Designing a minibinder for an Erwiniaceae ankyrin repeat domain-containing protein

Target sequence: MNTQATSKIEDYKYKRFTSFDAVDDDIFVFNRENMTPLFFNADDAVLAKKHIKAGLSVHHKDVYERTPLFYSKDVKSQVLIKSGADVNACDKYGRTPLFYALKNDDFATIYTLLLNRADLDIISDLLEDELNERALSIKYDIEDEIL

Starting binder sequence: MEKILKELKTELEKIREDKKIIKEAMKDNKDDPKVLKELKELEEFYDENEAIYLVVLDHLENQ

Co-folded model of the target and the binder:
Amino acid sequence: MNTQATSKIEDYKYKRFTSFDAVDDDIFVFNRENMTPLFFNADDAVLAKKHIKAGLSVHHKDVYERTPLFYSKDVKSQVLIKSGADVNACDKYGRTPLFYALKNDDFATIYTLLLNRADLDIISDLLEDELNERALSIKYDIEDEIL
Amino acid sequence: MEKILKELKTELEKIREDKKIIKEAMKDNKDDPKVLKELKELEEFYDENEAIYLVVLDHLENQ
């Protein structure tokens, strides 16, 4: 393969995708908010896979009673869910990951959560009517496509 | 709405670029079962994420 045709960005990503060695032993730490390393790097699914394989829990709760799923997006959210994350976990305010995805207009995460049976009824009283209608519209679109 | 669609299309392009790199790495690592297994699992997640972005774009463009 001619390496001159490969961009430095693609070379960096290639190494990232092929380096699956275990992370350092110091990954069993947490910060002042009681967050493990699994809480950070919202869209880094490869790092999340490494952390979970090394034993970090998808169920660990920070000081807000939030799990890593609350802070994730894109492929990382899918990795966490496949690894057993509770899509309906509630933080100390009674909000789920779906609540924050709706507030942030994160459509890809909204779809991911609803595809994985996120329960809108838990948070429907916490949301404006417009956001509830949006979530219902997406939910019905998903139901039509799946079944 | 045009900004949201542009951002989603940009993210879709990034997903597709990463899938290309993953597929190339799978070819290069055919003889390493542990690396190949990890790459196949990762490809499945990227395939699912790509499908989600396509559904989201279709939903938003056809409203």
């Amino acid at each position: 393969m001619n390496t001159q045709a490969t961009s430095k960005i693609e070379d960096y990503k290639y190494k990232r995708f092929t380096s699956f060695d275990a992370v350092d032993d110091d990954i069993f730490v947490f910060n002042r908010e009681n967050m493990t390393p699994l809480f950070f790097n919202a869209d880094d699914a490869v790092l999340a896979k490494k952390h979970i394989k090394a034993g970090l829990s998808v169920h660990h709760k920070d000081v807000y009673e939030r799990t890593p799923l609350f802070y994730s997006k894109d492929v990382k959210s899918q990795v966490l869910i496949k690894s057993g994350a509770d899509v309906n976990a509630c933080d100390k305010y009674g909000r789920t990951p779906l609540f924050y995805a709706l507030k942030n207009d994160d459509f890809a995460t909204i779809y991911t959560l609803l595809l994985n049976r996120a329960d809108l009824d838990i948070i429907s009283d916490l949301l404006e009517d417009e956001l509830n209608e949006r979530a219902l519209s997406i939910k019905y679109d998903i139901e039509d496509e799946i079944l | 709405m045009e900004k949201i669609l542009k951002e989603l299309k940009t993210e879709l392009e990034k997903i597709r670029e990463d899938k290309k790199i993953i597929k190339e790495a799978m070819k290069d690592n055919k003889d390493d079962p542990k690396v190949l297994k990890e790459l196949k699992e990762l490809e499945e997640f990227y395939d699912e994420n790509e499908a989600i972005y396509l559904v989201v774009l279709d939903h938003l463009e056809n409203q």

Every structure and binding effect described here is a computational prediction, and none is a measurement.

1. True or false: the binder variant with T10->E and E38->D is predicted to outperform the baseline, the best design so far, which here is the starting sequence. False, the two roughly tie. Position 10, on the first helix, has no lasting contact with the target either way. On the second helix, the shorter D38 still rests against target F20 and pairs with K53, but gives up the salt bridge to K49. Neither replacement is kept.

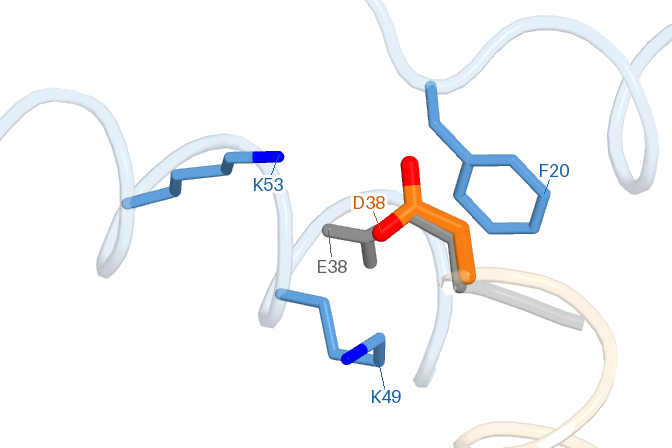
E38->D beside target F20, K49 and K53, with the old side chain in gray, the new one in orange and target residues in blue. Here and below, any dashes link polar atoms that lie close in one sampled model; the text goes by what most predictions agree on, which may be fewer bonds.

2. Is the variant with Y46->F and N49->R a stronger or weaker predicted binder than the baseline? Much weaker. In the baseline, binder Y46 touches target V75, while binder N49 sits among target D74, V75 and Q78 and hydrogen-bonds to Q78. The variant has no reliable bound arrangement. Arginine may be too long for that spot, though the lost tyrosine hydroxyl could also matter.

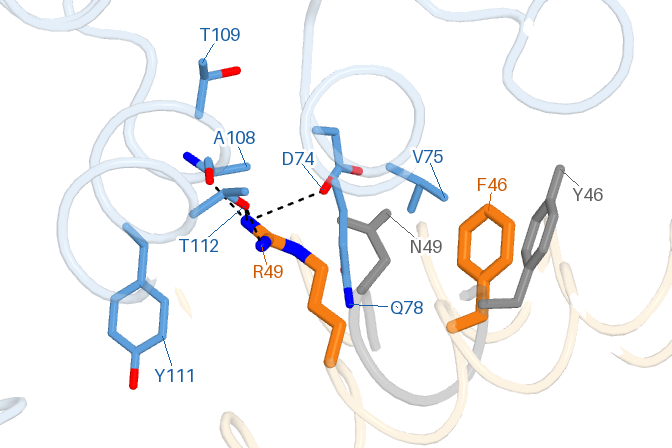
N49->R and Y46->F, with target residues including D74, V75 and Q78.

3. What is the predicted effect of L39->F with V55->W on binding? Negative, and strongly so. Binder L39 normally lies against target F17 and F20, and binder V55 against target Y111. With larger aromatic rings at both positions, no convincing complex emerges. Crowding at either site is a plausible cause.

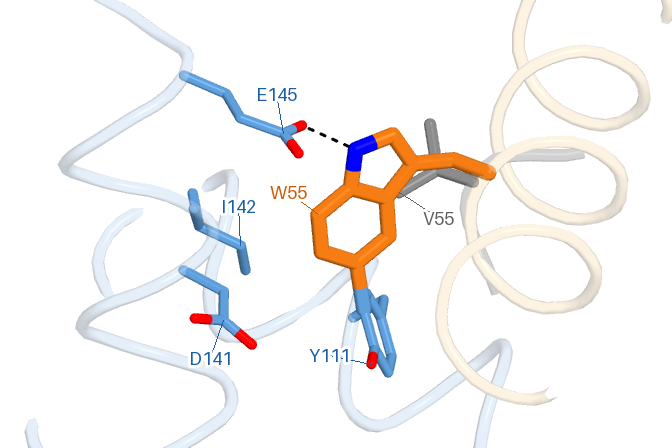
V55->W with target Y111, D141, I142 and E145.

4. Do D28->E and N49->S leave the predicted affinity intact? No, it actually increases. Binder S49 trades asparagine's contacts with target V75 and Q78 for a hydrogen bond to D74, which binder Y53 stops making. In this model E28 lacks aspartate's hydrogen bond to target Y14, and binder D18 loses its salt bridge to target K13. A small polar side chain may fit better beside D74, but neither replacement is tested alone. Both enter the baseline.

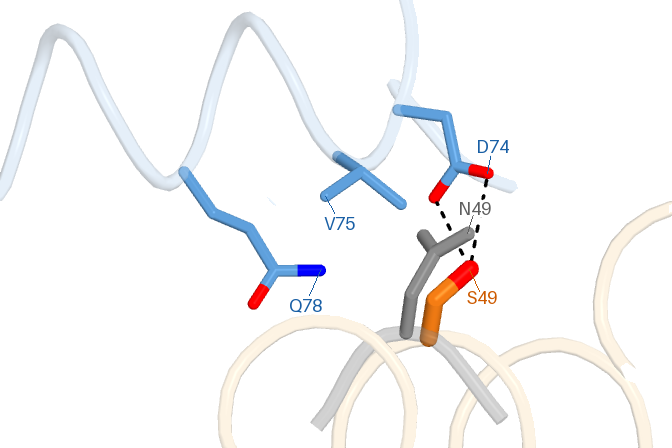
N49->S with target D74, V75 and Q78.

5. Do E24->I and I52->F disrupt the predicted association with the target? Yes, severely, leaving no dependable binding geometry. Binder E24 has no regular partner in the baseline, whereas I52 nestles among target A108, Y111, T112 and L115. That makes the phenylalanine the likelier culprit, since a rigid ring may not fit where a compact, branched chain does.

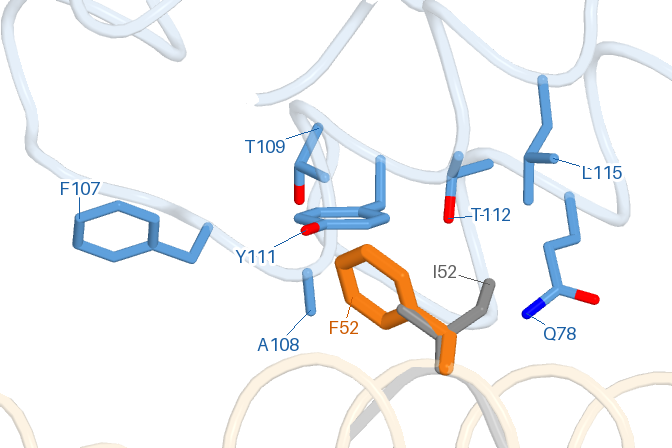
I52->F overlaid on the earlier design's pose, with target residues including A108, Y111, T112 and L115.

6. Are E38->Q and S49->N likely to make the binder stickier? No, it is predicted to be far less sticky, and its placement becomes uncertain. Glutamine removes the charge that binder E38 offers target K49 and K53, while asparagine replaces the serine bonded to target D74. The starting design docks with that asparagine, so the lost charge is a reasonable suspect, although the reversal may contribute.

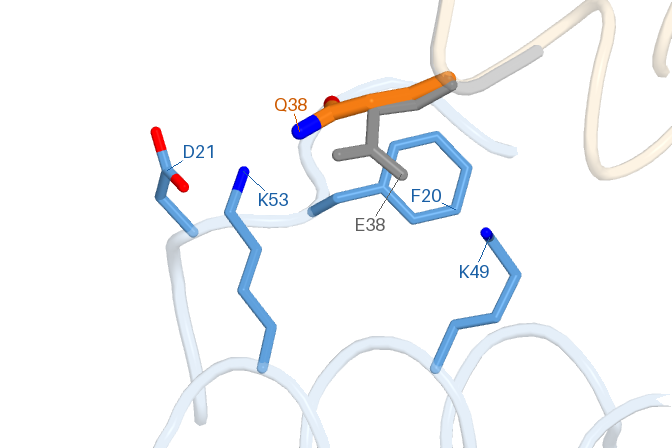
E38->Q overlaid on the earlier design's pose, with target F20, D21, K49 and K53.

7. True or false: the variant with I4->Q and Y53->I is predicted to outperform the baseline. False, it underperforms. Binder Q4 keeps the contact with target F107 and adds a hydrogen bond to D105. Binder I53, however, only grazes target D74 and A108, which the tyrosine lies against. The lost reach of the ring may cost more than the new bond supplies.

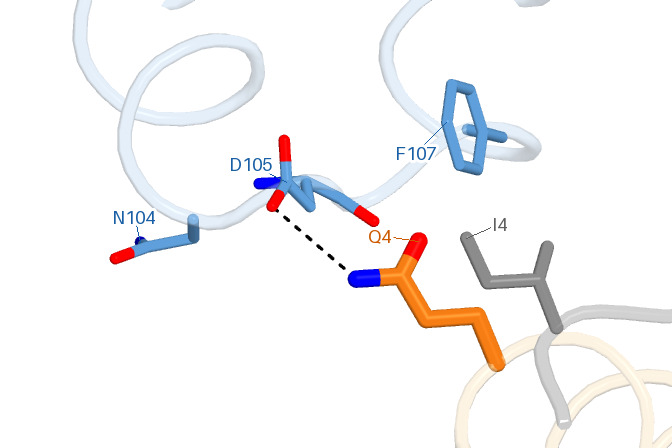
I4->Q with target N104, D105 and F107.

8. Is the H59->F variant a stronger or weaker predicted binder than the baseline? Stronger. Near the end of the second helix, the baseline's histidine only brushes target Y111, S137 and D141. Phenylalanine settles against target S137, I138 and D141, and its nonpolar ring probably suits I138 better. This lone replacement earns the credit and joins the baseline.

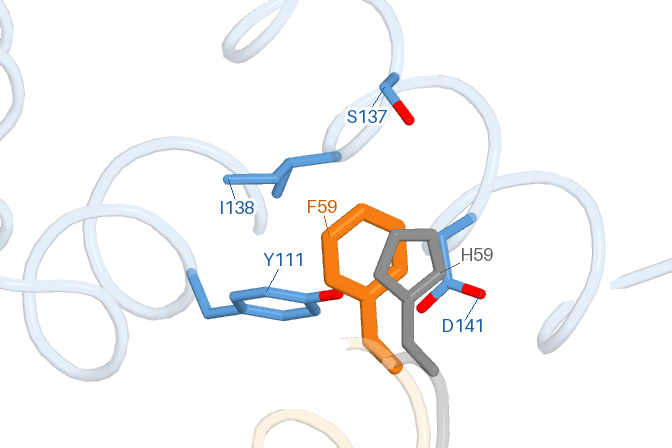
H59->F with target Y111, S137, I138 and D141.

9. What does F59->R do to predicted binding? It weakens it. Arginine forms a salt bridge with target D141 but gives up the ring's packing against S137, I138 and D141. Farther away, binder A25 and N29 lose their contacts with target Y14. Covering this surface appears to be worth more than pairing with its charge, so F59 stays.

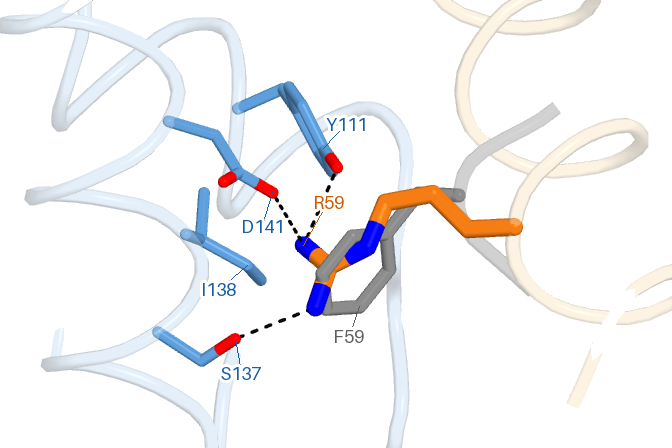
F59->R with target Y111, S137, I138 and D141.

10. Do E41->L and Y46->H leave the predicted affinity intact? No, it drops sharply, and no trustworthy complex remains. Leucine cannot reproduce binder E41's salt bridge with target K49, and histidine offers target V75 a smaller, more polar ring than binder Y46 does. Either loss could be responsible.

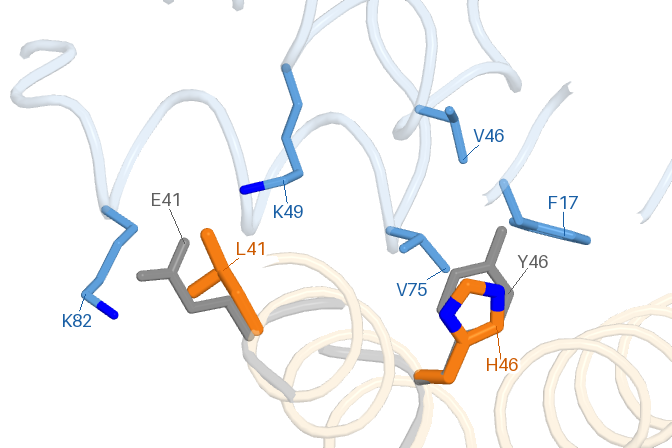
Y46->H and E41->L overlaid on the earlier design's pose, with target F17, V46, K49, V75 and K82.

11. Does I52->W disrupt the predicted association? Yes, drastically. With only this replacement, the binder no longer finds a well-defined position on the target. The space among target A108, Y111, T112 and L115 that holds isoleucine seems too tight for tryptophan, which agrees with the result for the variant carrying phenylalanine here.

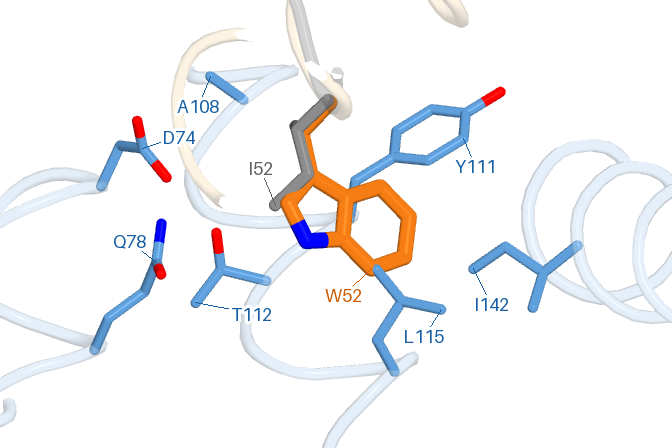
I52->W overlaid on the earlier design's pose, with target residues including A108, Y111, T112 and L115.

12. Are D18->L, E38->A and V56->W likely to make the binder stickier? No, much less sticky, according to a prediction that yields no credible docking. In the baseline, binder D18 touches target F17, binder E38 pairs with target K49 and K53, and binder V56 lies against target F107 and Y111. The variant removes acidic groups and adds bulk at once, so the cause cannot be singled out.

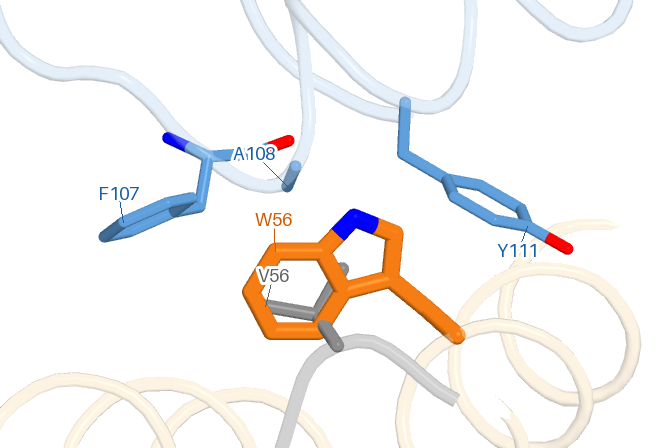
V56->W with target F107, A108 and Y111.

13. True or false: the variant with M26->I, V35->D and F45->I is predicted to outperform the baseline. True, it does. Binder V35 hardly reaches target T18, but D35 rests against T18 and F20 and hydrogen-bonds to the backbone of S19 and F20. A carboxylate is well suited to a loop's exposed backbone NH groups. Binder I45 keeps phenylalanine's contacts with target Q78, V79 and K82, and position 26 stays off the interface. Binder E11 and D18 also gain salt bridges to target K73 and R16 respectively, while hydrogen bonds to target Y14 disappear. D35 is an appealing explanation, but it is not isolated, and all three replacements pass into the baseline.

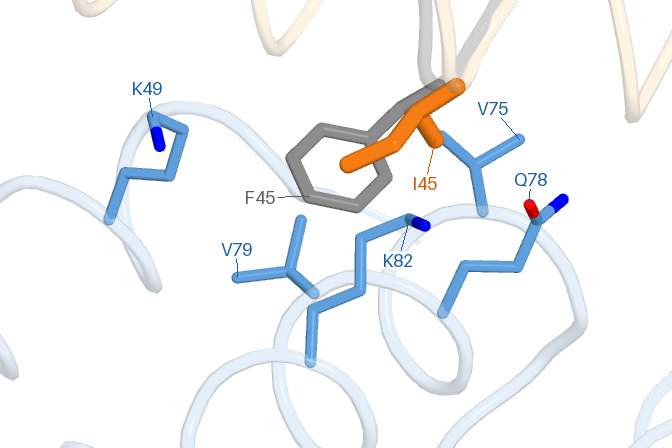
F45->I with target K49, V75, Q78, V79 and K82.

14. Is the variant with E28->D, E38->L and I45->Y a stronger or weaker predicted binder? Weaker. Binder D28 hydrogen-bonds to target Y14, and binder Y45 touches target V79 and K82, with a backbone hydrogen bond to Q78. Binder L38 still lies against target F20 and K49 but cannot form salt bridges with K49 and K53. Nearby, binder D35 loses its grip on the target's S19 and F20 backbone. These losses may outweigh the gains.

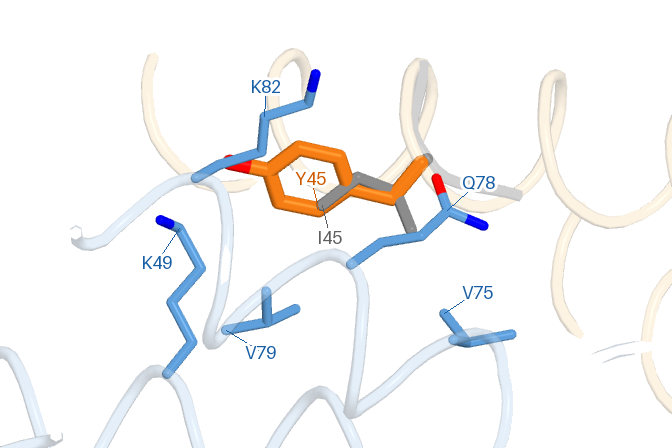
I45->Y with target K49, V75, Q78, V79 and K82.

15. What is the predicted effect of V55->A? Neutral. Valine contacts target Y111 and E145, whereas alanine just skims Y111. Elsewhere, binder I45 gains a backbone hydrogen bond to target Q78, and binder E11 loses its pairing with target K73. Valine's packing here seems dispensable, but removing it brings no advantage, so V55 stays.

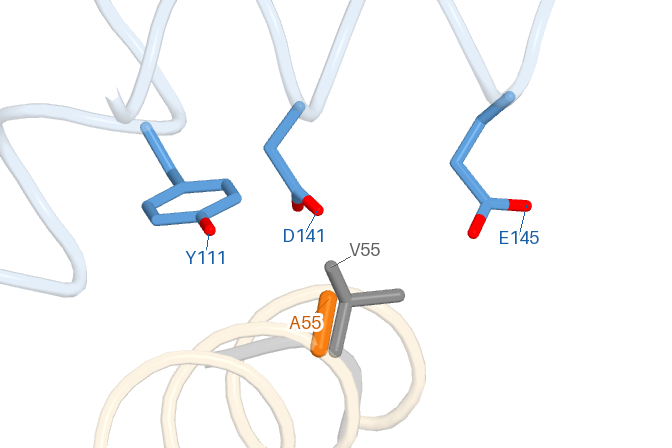
V55->A with target Y111, D141 and E145.

16. Does A51->I leave the predicted affinity intact? Yes, it is essentially unchanged. Although position 51 adjoins binder I52, neither alanine nor isoleucine there makes lasting contact with the target. The added nonpolar surface apparently has nothing to meet, and the baseline keeps A51.

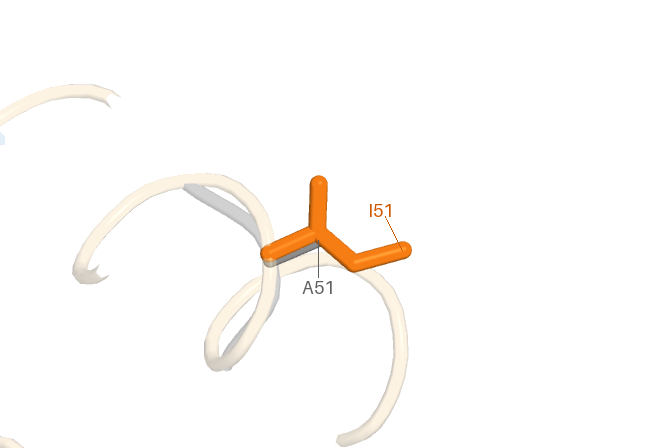
A51->I, with no target residue close enough to be drawn.

17. Does I21->L disrupt the predicted association? No, it is about the same. Leucine retains the contacts with target K13 and F17 and lets go of Y14, which gains a hydrogen bond from binder E28. Binder I15 also comes to touch target V75. This first-helix site appears to accept either aliphatic shape, and I21 remains.

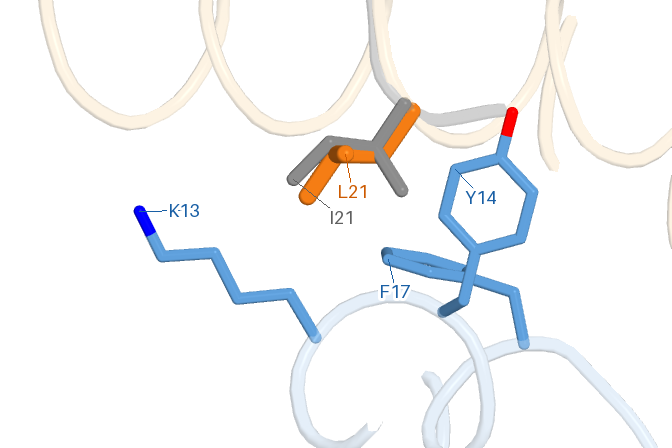
I21->L with target K13, Y14 and F17.

18. Is K40->L likely to make the binder stickier? No, predicted binding is about level. Binder position 40 falls between the contacting residues L39 and E41, yet neither lysine nor leucine there engages the target steadily. In a helix, sequence neighbors point in different directions. The replacement is not adopted.

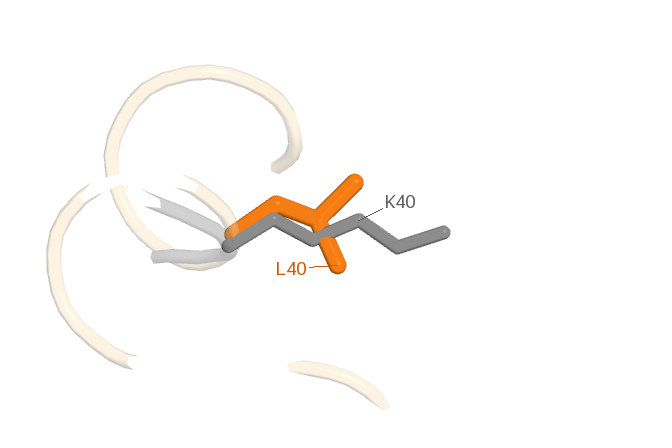
K40->L, with no target residue near enough to appear.

19. True or false: the variant with E38->D and E41->D is predicted to outperform the baseline. False, they roughly tie. Binder D38 still touches target F20 and forms salt bridges with K49 and K53, while binder D41 still pairs with target K49. These flexible lysines seem able to reach either length of acidic side chain. The baseline keeps its glutamates.

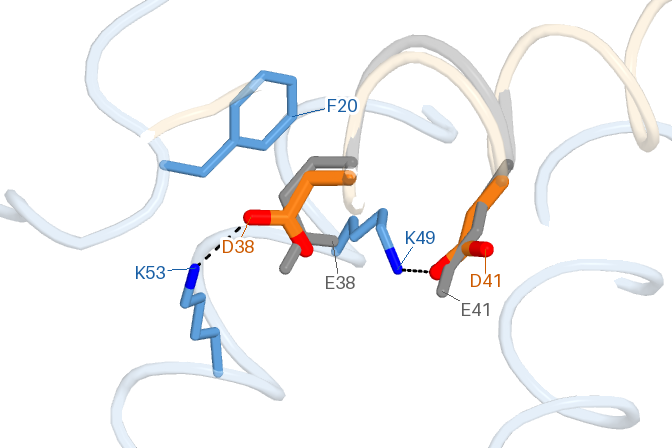
E38->D and E41->D with target F20, K49 and K53.

The best design overall comes from variant 13 and carries M26->I, D28->E, V35->D, F45->I, N49->S and H59->F. It is predicted to bind far better than the starting design, with a confidently modelled interface.

Final binder sequence: MEKILKELKTELEKIREDKKIIKEAIKENKDDPKDLKELKELEEIYDESEAIYLVVLDFLENQ

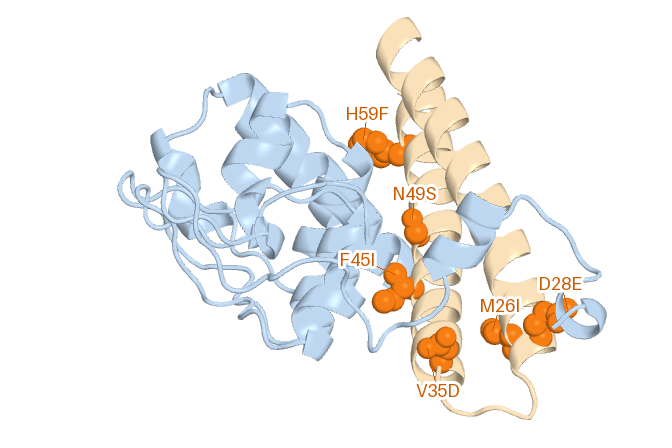
The whole final complex, with the target in pale blue, the binder in pale orange and side chains that differ from the start as orange spheres.

What does this target want from a binder? The predictions favor a second helix that carries most of the interface and is acidic toward its beginning. Binder D35 meets the target's S19 and F20 backbone, and binder positions 38 and 41 offer either glutamate or aspartate to the target's K49 and K53 patch. Every variant that removes an acid at 38 or 41 fares worse, although each also has other replacements.

Further along, the predictions favor closely fitting side chains. Binder L39 and L42 cover the area around target F20, binder I45 meets target V79, and binder Y46 meets target V75. The small, polar S49 and the ring of Y53 both reach target D74. Binder I52, V56 and L60 follow the target surface from L115 past Y111 to F107. The clearest single preferences are isoleucine over tryptophan at 52, and phenylalanine over histidine or arginine at 59, beside target I138.

The first helix adds nonpolar contacts from binder I21, I22 and A25 around target Y14 and F17, and from binder I4 to target F107. Binder E11, E17 and D18 pair with target K73, K13 and R16 respectively.

The predictions argue against a bulky ring at binder position 52 and, less certainly, against large rings at 39, 55 and 56, arginine at 49, or replacing the tyrosines at 46 and 53. They show no benefit from extra hydrophobicity at 40 or 51, where side chains make no lasting contact with the target.